# A nanobody against a helix-turn-helix protein

How should a binder cover a surface where charged and greasy side chains lie side by side? Charges need water or a polar partner, while hydrocarbon needs a close fit. The target here, a helix-turn-helix DNA binding domain protein from unclassified Caudoviricetes, presents both across helix, strand and loop.

Target sequence: MSTSHMDMSGQILAALRRKAEAMTVGEVVDAVHRASGIRWHRSSVERALRRMVAGGMVDAVRQEAGSPRFEVTQ

Starting nanobody: QVQLVESGGGLVQAGGSLRLACIASGRTSSIYDMAWFRQAPGKEREFVAAIRWSDGSTYYGESVKGRFTISRDNAKNTVYLQMNRLKPEDTAVYFCAATVIPPSEYDELEQWEFWGQGTQVTVSS

All structures and binding changes described here are computed predictions, not observations. Residues are numbered sequentially along each chain, without an antibody numbering scheme.

The nanobody's CDR1 loop lies along target residues Asp59 to Arg62, while CDR3 covers a helix bearing Glu46, Arg50, Val53 and Ala54. Each round mutates the template, the best binder so far, and is compared with it.

## The CDR3 and CDR1 loops

Round 1 changes isoleucine 101 to valine, a mutation predicted to be affinity-reducing. In CDR3, Ile101 rests against target Glu46, Arg50 and Phe70, with a backbone hydrogen bond to Arg50. The valine variant has no reliable modelled pose. One carbon shorter, it may fill this space too poorly.

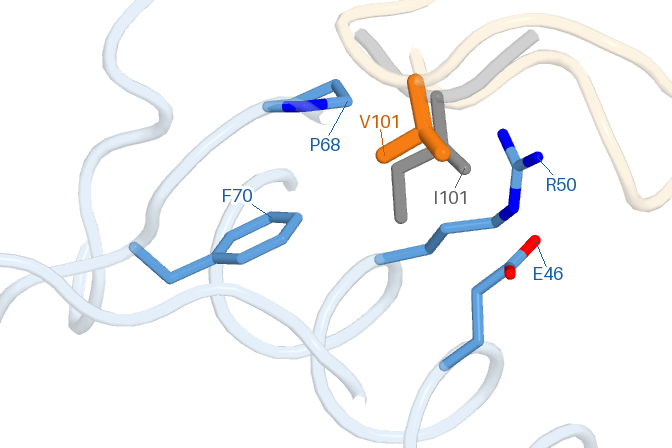
Isoleucine 101 to valine near target Glu46, Arg50, Pro68 and Phe70, with the old side chain gray, the new one orange and target residues blue. Throughout, dashed lines are the polar contacts of just the one model drawn; the description keeps to bonds found in a majority of the models.

In round 2, what isoleucine 31 to leucine does, in essence, is leave predicted binding as it was. Both CDR1 residues make a backbone hydrogen bond to target Arg62, which may explain why the exchange matters little. The template stays.

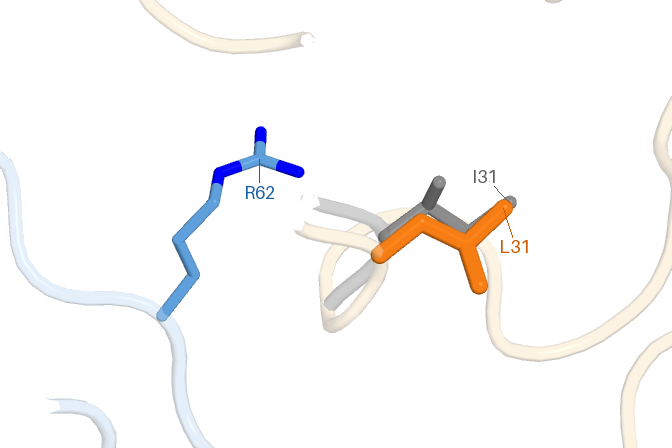
Isoleucine 31 to leucine beside target Arg62.

After glutamate 110 to glutamine in round 3, the binder is expected to hold the target about as tightly as the template does. Either CDR3 side chain only grazes target Arg47 and Arg50, so the charge probably contributes little. Glutamate is kept.

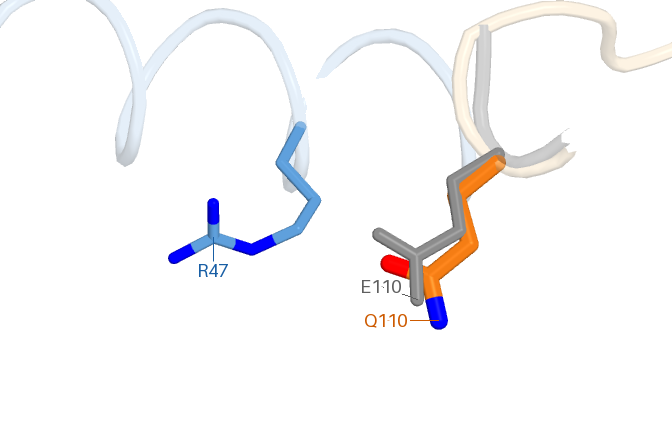
Glutamate 110 to glutamine near target Arg47.

Round 4 combines serine 29 to histidine with tyrosine 32 to leucine, and predicted binding is better than the template's. In CDR1, His29 keeps the backbone hydrogen bond to target Arg62, and Leu32 touches Arg62 and Pro68 as tyrosine did. Elsewhere, binder Glu113 gains contact with target Ala54, while binder Arg27 and Pro102 lose some packing. These shifts do not clearly explain the gain, and neither mutation can be credited alone. Both enter the template.

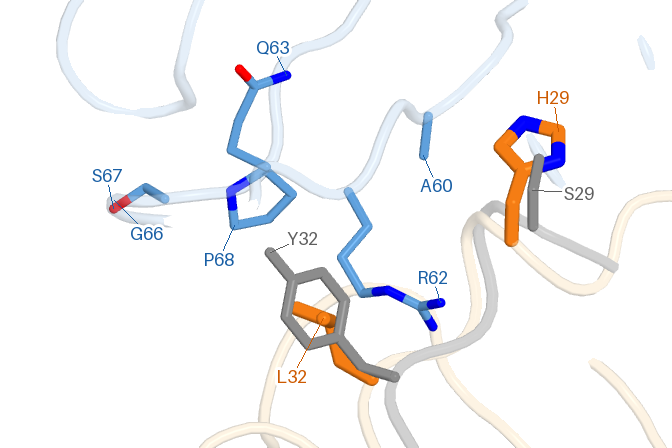
Serine 29 to histidine and tyrosine 32 to leucine near target Ala60, Arg62 and Pro68.

## Around the target's arginines

Introducing isoleucine 31 to glutamine and glutamate 113 to glycine in round 5 sharply lowers predicted affinity. The template has Ile31's backbone bond to target Arg62, and CDR3's Glu113 lies against target Arg50 and Ala54, forming a salt bridge with the arginine. The variant cannot be placed with confidence. Glycine strips away a side chain and may loosen the loop, but either mutation could be responsible.

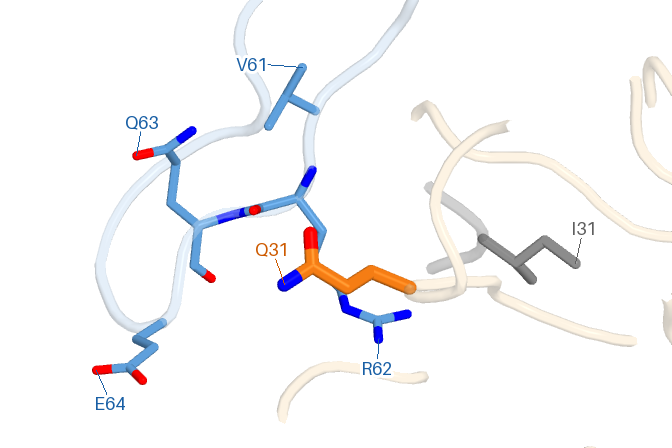
Isoleucine 31 to glutamine, laid onto the earlier design's pose, beside target Val61 through Glu64.

Phenylalanine 114 to tyrosine, in round 6, is likely detrimental to binding, by prediction. Phe114 in CDR3 covers target Val53 and Ala54, whereas tyrosine retains only Ala54. The added hydroxyl may suit this nonpolar patch poorly, and a new hydrogen bond from binder Gln1 to the Ala54 backbone does not make up the loss.

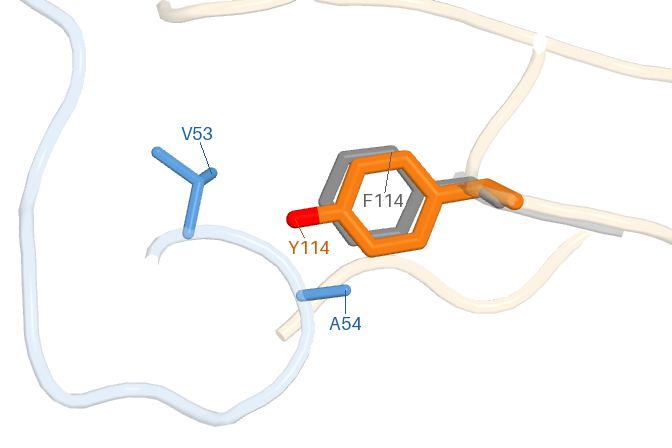
Phenylalanine 114 to tyrosine beside target Val53 and Ala54.

Round 7 pairs isoleucine 31 to glutamate with glutamine 111 to glutamate, and the mutant is predicted to be strongly affinity-reducing. Ile31 and Gln111 make backbone hydrogen bonds to target Arg62 and Arg50 respectively, and Gln111 also leans on Arg50. No dependable pose remains. Acids near arginines look attractive, but a carboxylate must be well positioned to repay the water it sheds, and one or both may not be.

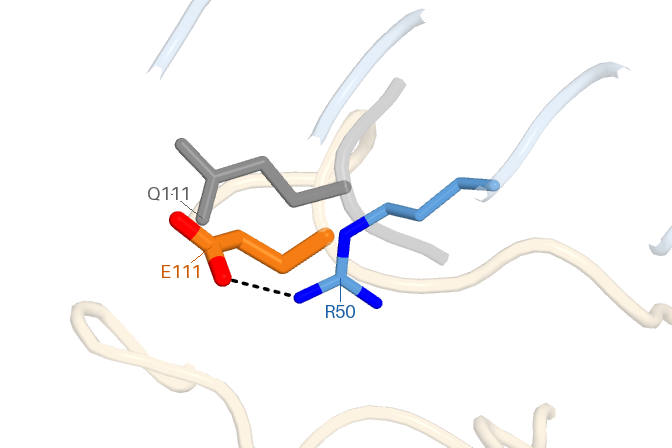
Glutamine 111 to glutamate beside target Arg50.

In round 8, the computed effect of serine 30 to threonine is to reduce binding. Both CDR1 residues touch target Ala60, so the contacts do not explain the loss. The extra methyl group may restrict the loop. Serine stays.

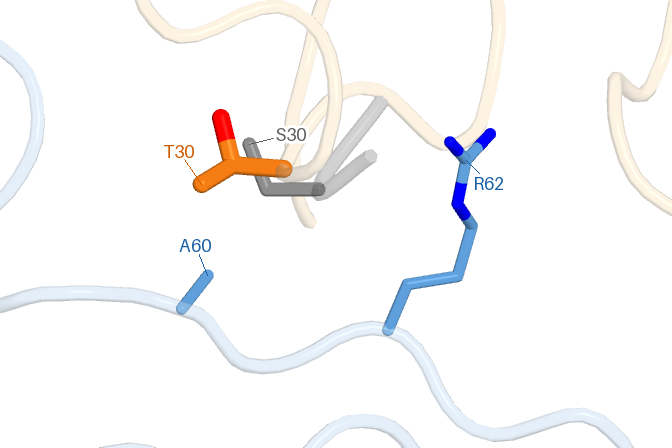
Serine 30 to threonine near target Ala60 and Arg62.

## The helix face at Val53 and Ala54

After glutamate 113 to isoleucine in round 9, the binder is predicted to hold the target more tightly than the template does. Isoleucine gives up the salt bridge to target Arg50, but still lies against Arg50 and Ala54 and now reaches Val53. An arginine has a hydrocarbon stem, and covering it together with its nonpolar neighbours plausibly outweighs the ion pair.

The change also reaches CDR1. Binder Thr28 and His29 gain backbone hydrogen bonds to target Arg62, and His29 bonds to Asp59. Meanwhile, binder Leu32 leaves target Arg62 and Pro68, and binder Thr99 loses its bond to Arg50. Ile113 joins the template.

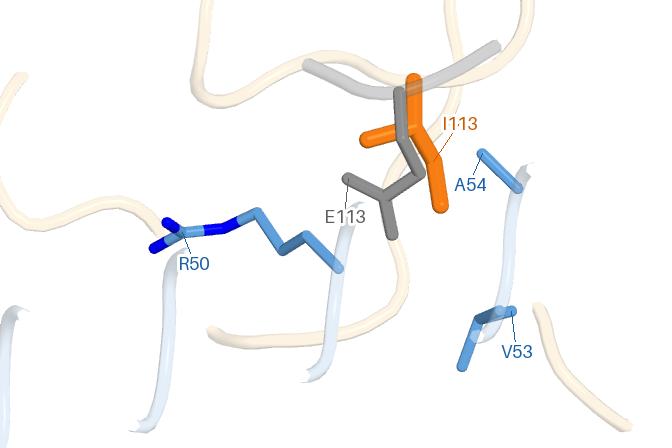
Glutamate 113 to isoleucine against target Arg50, Val53 and Ala54.

With isoleucine 113 to threonine in round 10, modelled binding is far worse than the template's. Threonine keeps target Ala54 but loses Arg50 and Val53, and binder Ser30 loses its hydrogen bonds to target Asp59 and the Ala60 backbone. Both side chains are β-branched, so isoleucine's greater reach and nonpolar surface probably make the difference.

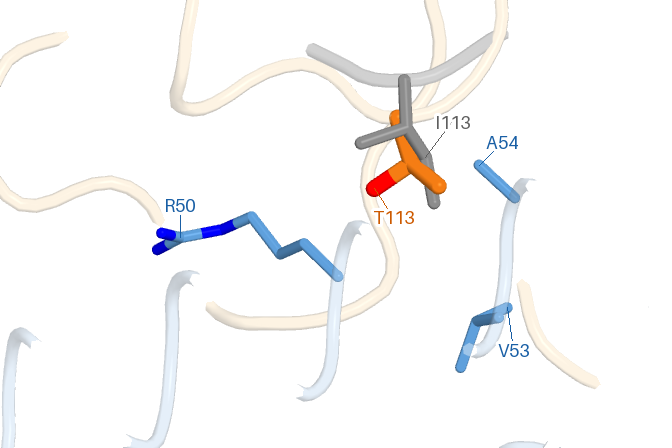
Isoleucine 113 to threonine near target Arg50, Val53 and Ala54.

Introducing phenylalanine 114 to leucine in round 11 greatly lowers expected affinity. In this template Phe114 touches target Ala54, whereas leucine makes no lasting contact. Binder His29 and Ser30 also lose hydrogen bonds to the target. Together with the tyrosine result, this suggests a need for a large ring without a polar tip.

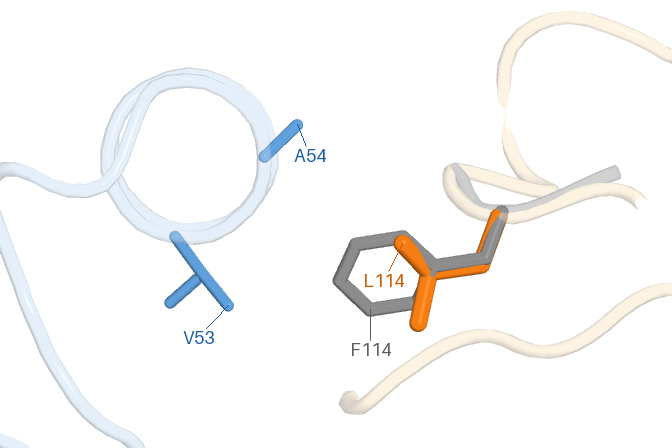
Phenylalanine 114 to leucine near target Val53 and Ala54.

## Between helix and strands

Valine 100 to alanine, in round 12, is predicted to be detrimental to binding. CDR3's Val100 spans target Val53 on the helix and Ala60 on a strand. Alanine only brushes Ala60, Pro68 and Phe70, probably leaving that space underfilled.

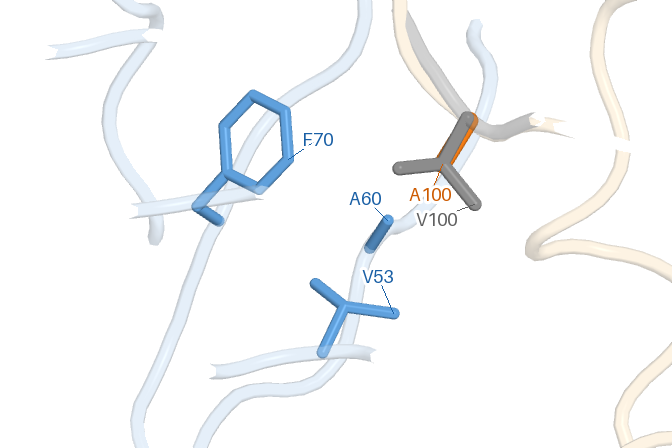
Valine 100 to alanine near target Val53, Ala60 and Phe70.

Round 13 combines serine 30 to glutamine with valine 100 to methionine, and the mutant is computed to be strongly affinity-reducing. Ser30 hydrogen-bonds to target Asp59 and the Ala60 backbone, while Val100 fits against Val53 and Ala60. The variant finds no convincing pose. Either longer side chain could crowd this region.

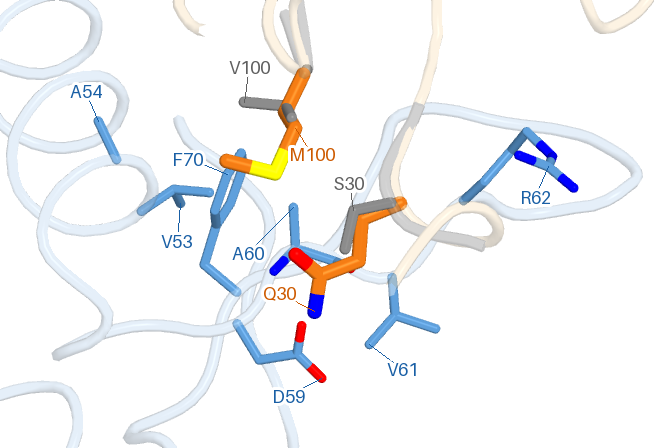
Serine 30 to glutamine and valine 100 to methionine, laid onto the earlier design's pose, near target Val53, Asp59, Ala60 and Phe70.

In round 14, what isoleucine 101 to tyrosine and isoleucine 113 to phenylalanine do together is cut predicted binding severely. The isoleucines both touch target Arg50, with Ile101 also meeting Glu46 and Phe70, and Ile113 meeting Val53 and Ala54. With the rings, placement becomes uncertain. One or both may be too bulky.

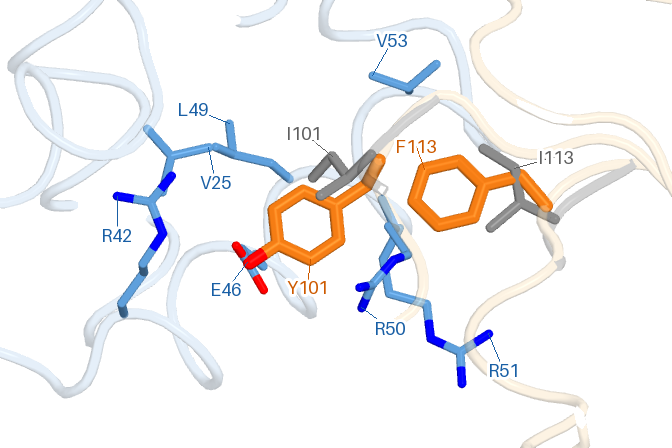
Isoleucine 101 to tyrosine and isoleucine 113 to phenylalanine, laid onto the earlier design's pose, near target Val25, Glu46, Arg50 and Val53.

After isoleucine 101 to leucine in round 15, the binder is expected to grip the target more tightly than the template does. Leucine keeps target Glu46 and Phe70 and trades Arg50 for Val25, while binder Leu32 regains target Pro68. Leucine has the same volume but branches farther from the backbone, apparently reaching nonpolar surface that isoleucine misses. The mutation is carried forward.

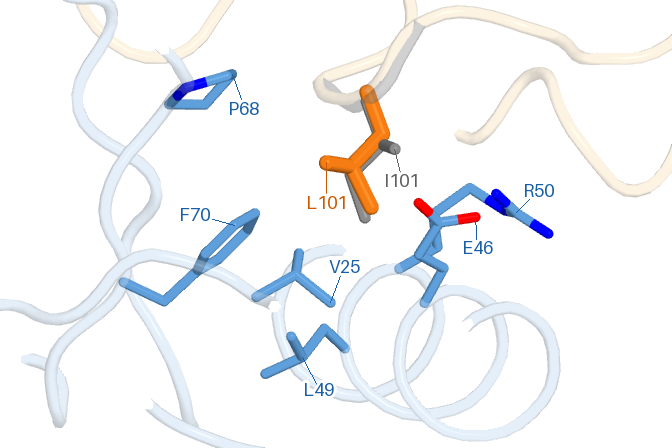
Isoleucine 101 to leucine among target Val25, Glu46, Arg50 and Phe70.

## The strand edge and the Phe70 patch

With threonine 28 to glycine and serine 30 to aspartate in round 16, predicted binding is far worse than the template's. Gly28 loses the backbone bond to target Arg62 and only skims Ala60. Asp30 forms a salt bridge with Arg62 but gives up serine's bonds to Asp59 and Ala60, and binder His29 loses its hold on the strand. Glycine's flexibility or repulsion from target Asp59 could each disturb the loop.

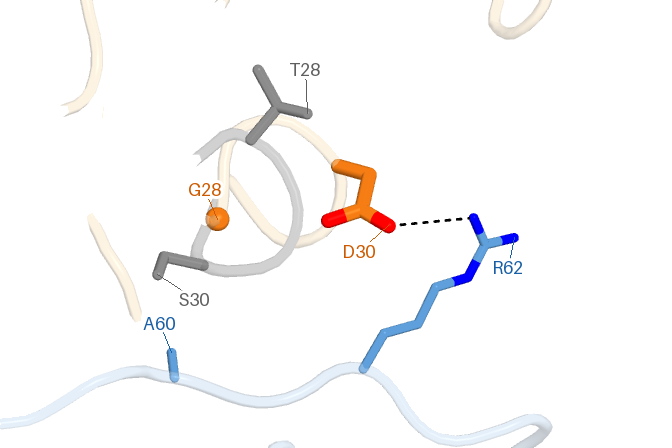
Threonine 28 to glycine and serine 30 to aspartate near target Ala60 and Arg62, with the old binder laid onto the new pose.

Introducing histidine 29 to methionine and leucine 101 to aspartate in round 17 steeply lowers computed affinity. His29 hydrogen-bonds to target Asp59, touches Val61 and pairs backbones with Arg62, while Leu101 meets Val25, Glu46 and Phe70. The variant has no trustworthy pose. Methionine cannot replace histidine's polar ring, and aspartate would bring negative charge near Glu46, so either may contribute.

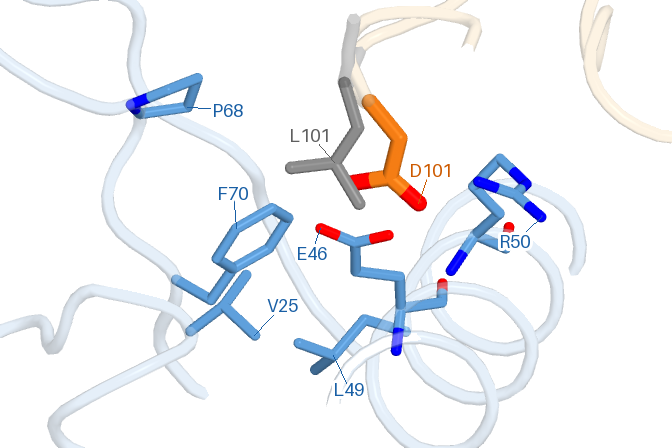
Leucine 101 to aspartate, laid onto the earlier design's pose, among target Val25, Glu46, Arg50 and Phe70.

In round 18, leucine 101 to phenylalanine with isoleucine 113 to leucine is predicted to be highly detrimental to binding. Leu101's fit against target Val25, Glu46 and Phe70, and Ile113's against Arg50, Val53 and Ala54, give way to an uncertain pose. Both replacements are hydrophobic, which points to size or shape at one or both positions.

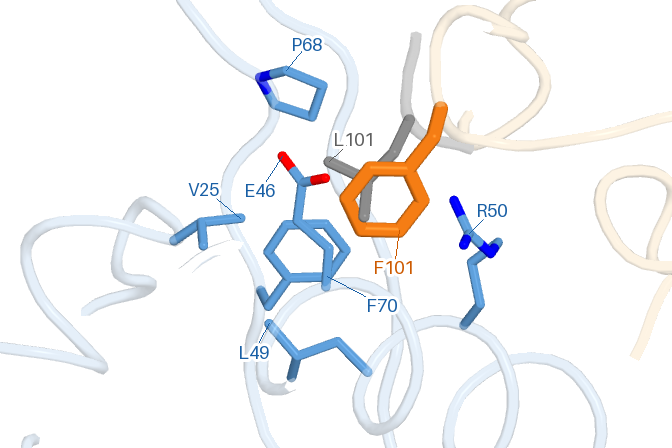
Leucine 101 to phenylalanine near target Val25, Glu46, Arg50 and Phe70.

## What this target wants

The best design is the template from round 15, carrying His29, Leu32, Leu101 and Ile113. It is predicted to bind far better than the starting nanobody, with a confidently modelled interface.

Final nanobody: QVQLVESGGGLVQAGGSLRLACIASGRTHSILDMAWFRQAPGKEREFVAAIRWSDGSTYYGESVKGRFTISRDNAKNTVYLQMNRLKPEDTAVYFCAATVLPPSEYDELEQWIFWGQGTQVTVSS

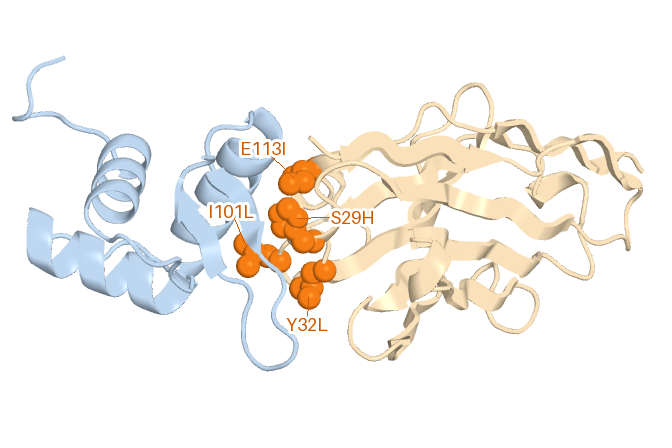
The final complex, with the target pale blue, the binder pale orange and side chains that differ from the start as orange spheres.

The predictions favor fitted nonpolar side chains in CDR3: valine at 100 against target Val53 and Ala60, leucine at 101 against Val25, Glu46 and Phe70, isoleucine at 113 across Arg50, Val53 and Ala54, and phenylalanine at 114 beside Val53.

In CDR1 they favor hydrogen bonding along target Asp59 to Arg62, through the binder's backbone at 28, 29 and 31, a histidine at 29 and a small serine at 30. Binder Arg27 adds a salt bridge to Asp59 and Leu32 touches Pro68, although Leu32 and His29 are supported only as a pair.

The predictions disfavor shrinking the CDR3 contact residues, adding a hydroxyl at 113 or 114, and branching at 30. More tentatively, since the evidence comes from paired mutations, they disfavor aromatic rings at 101 and acids added simply because a target arginine is nearby.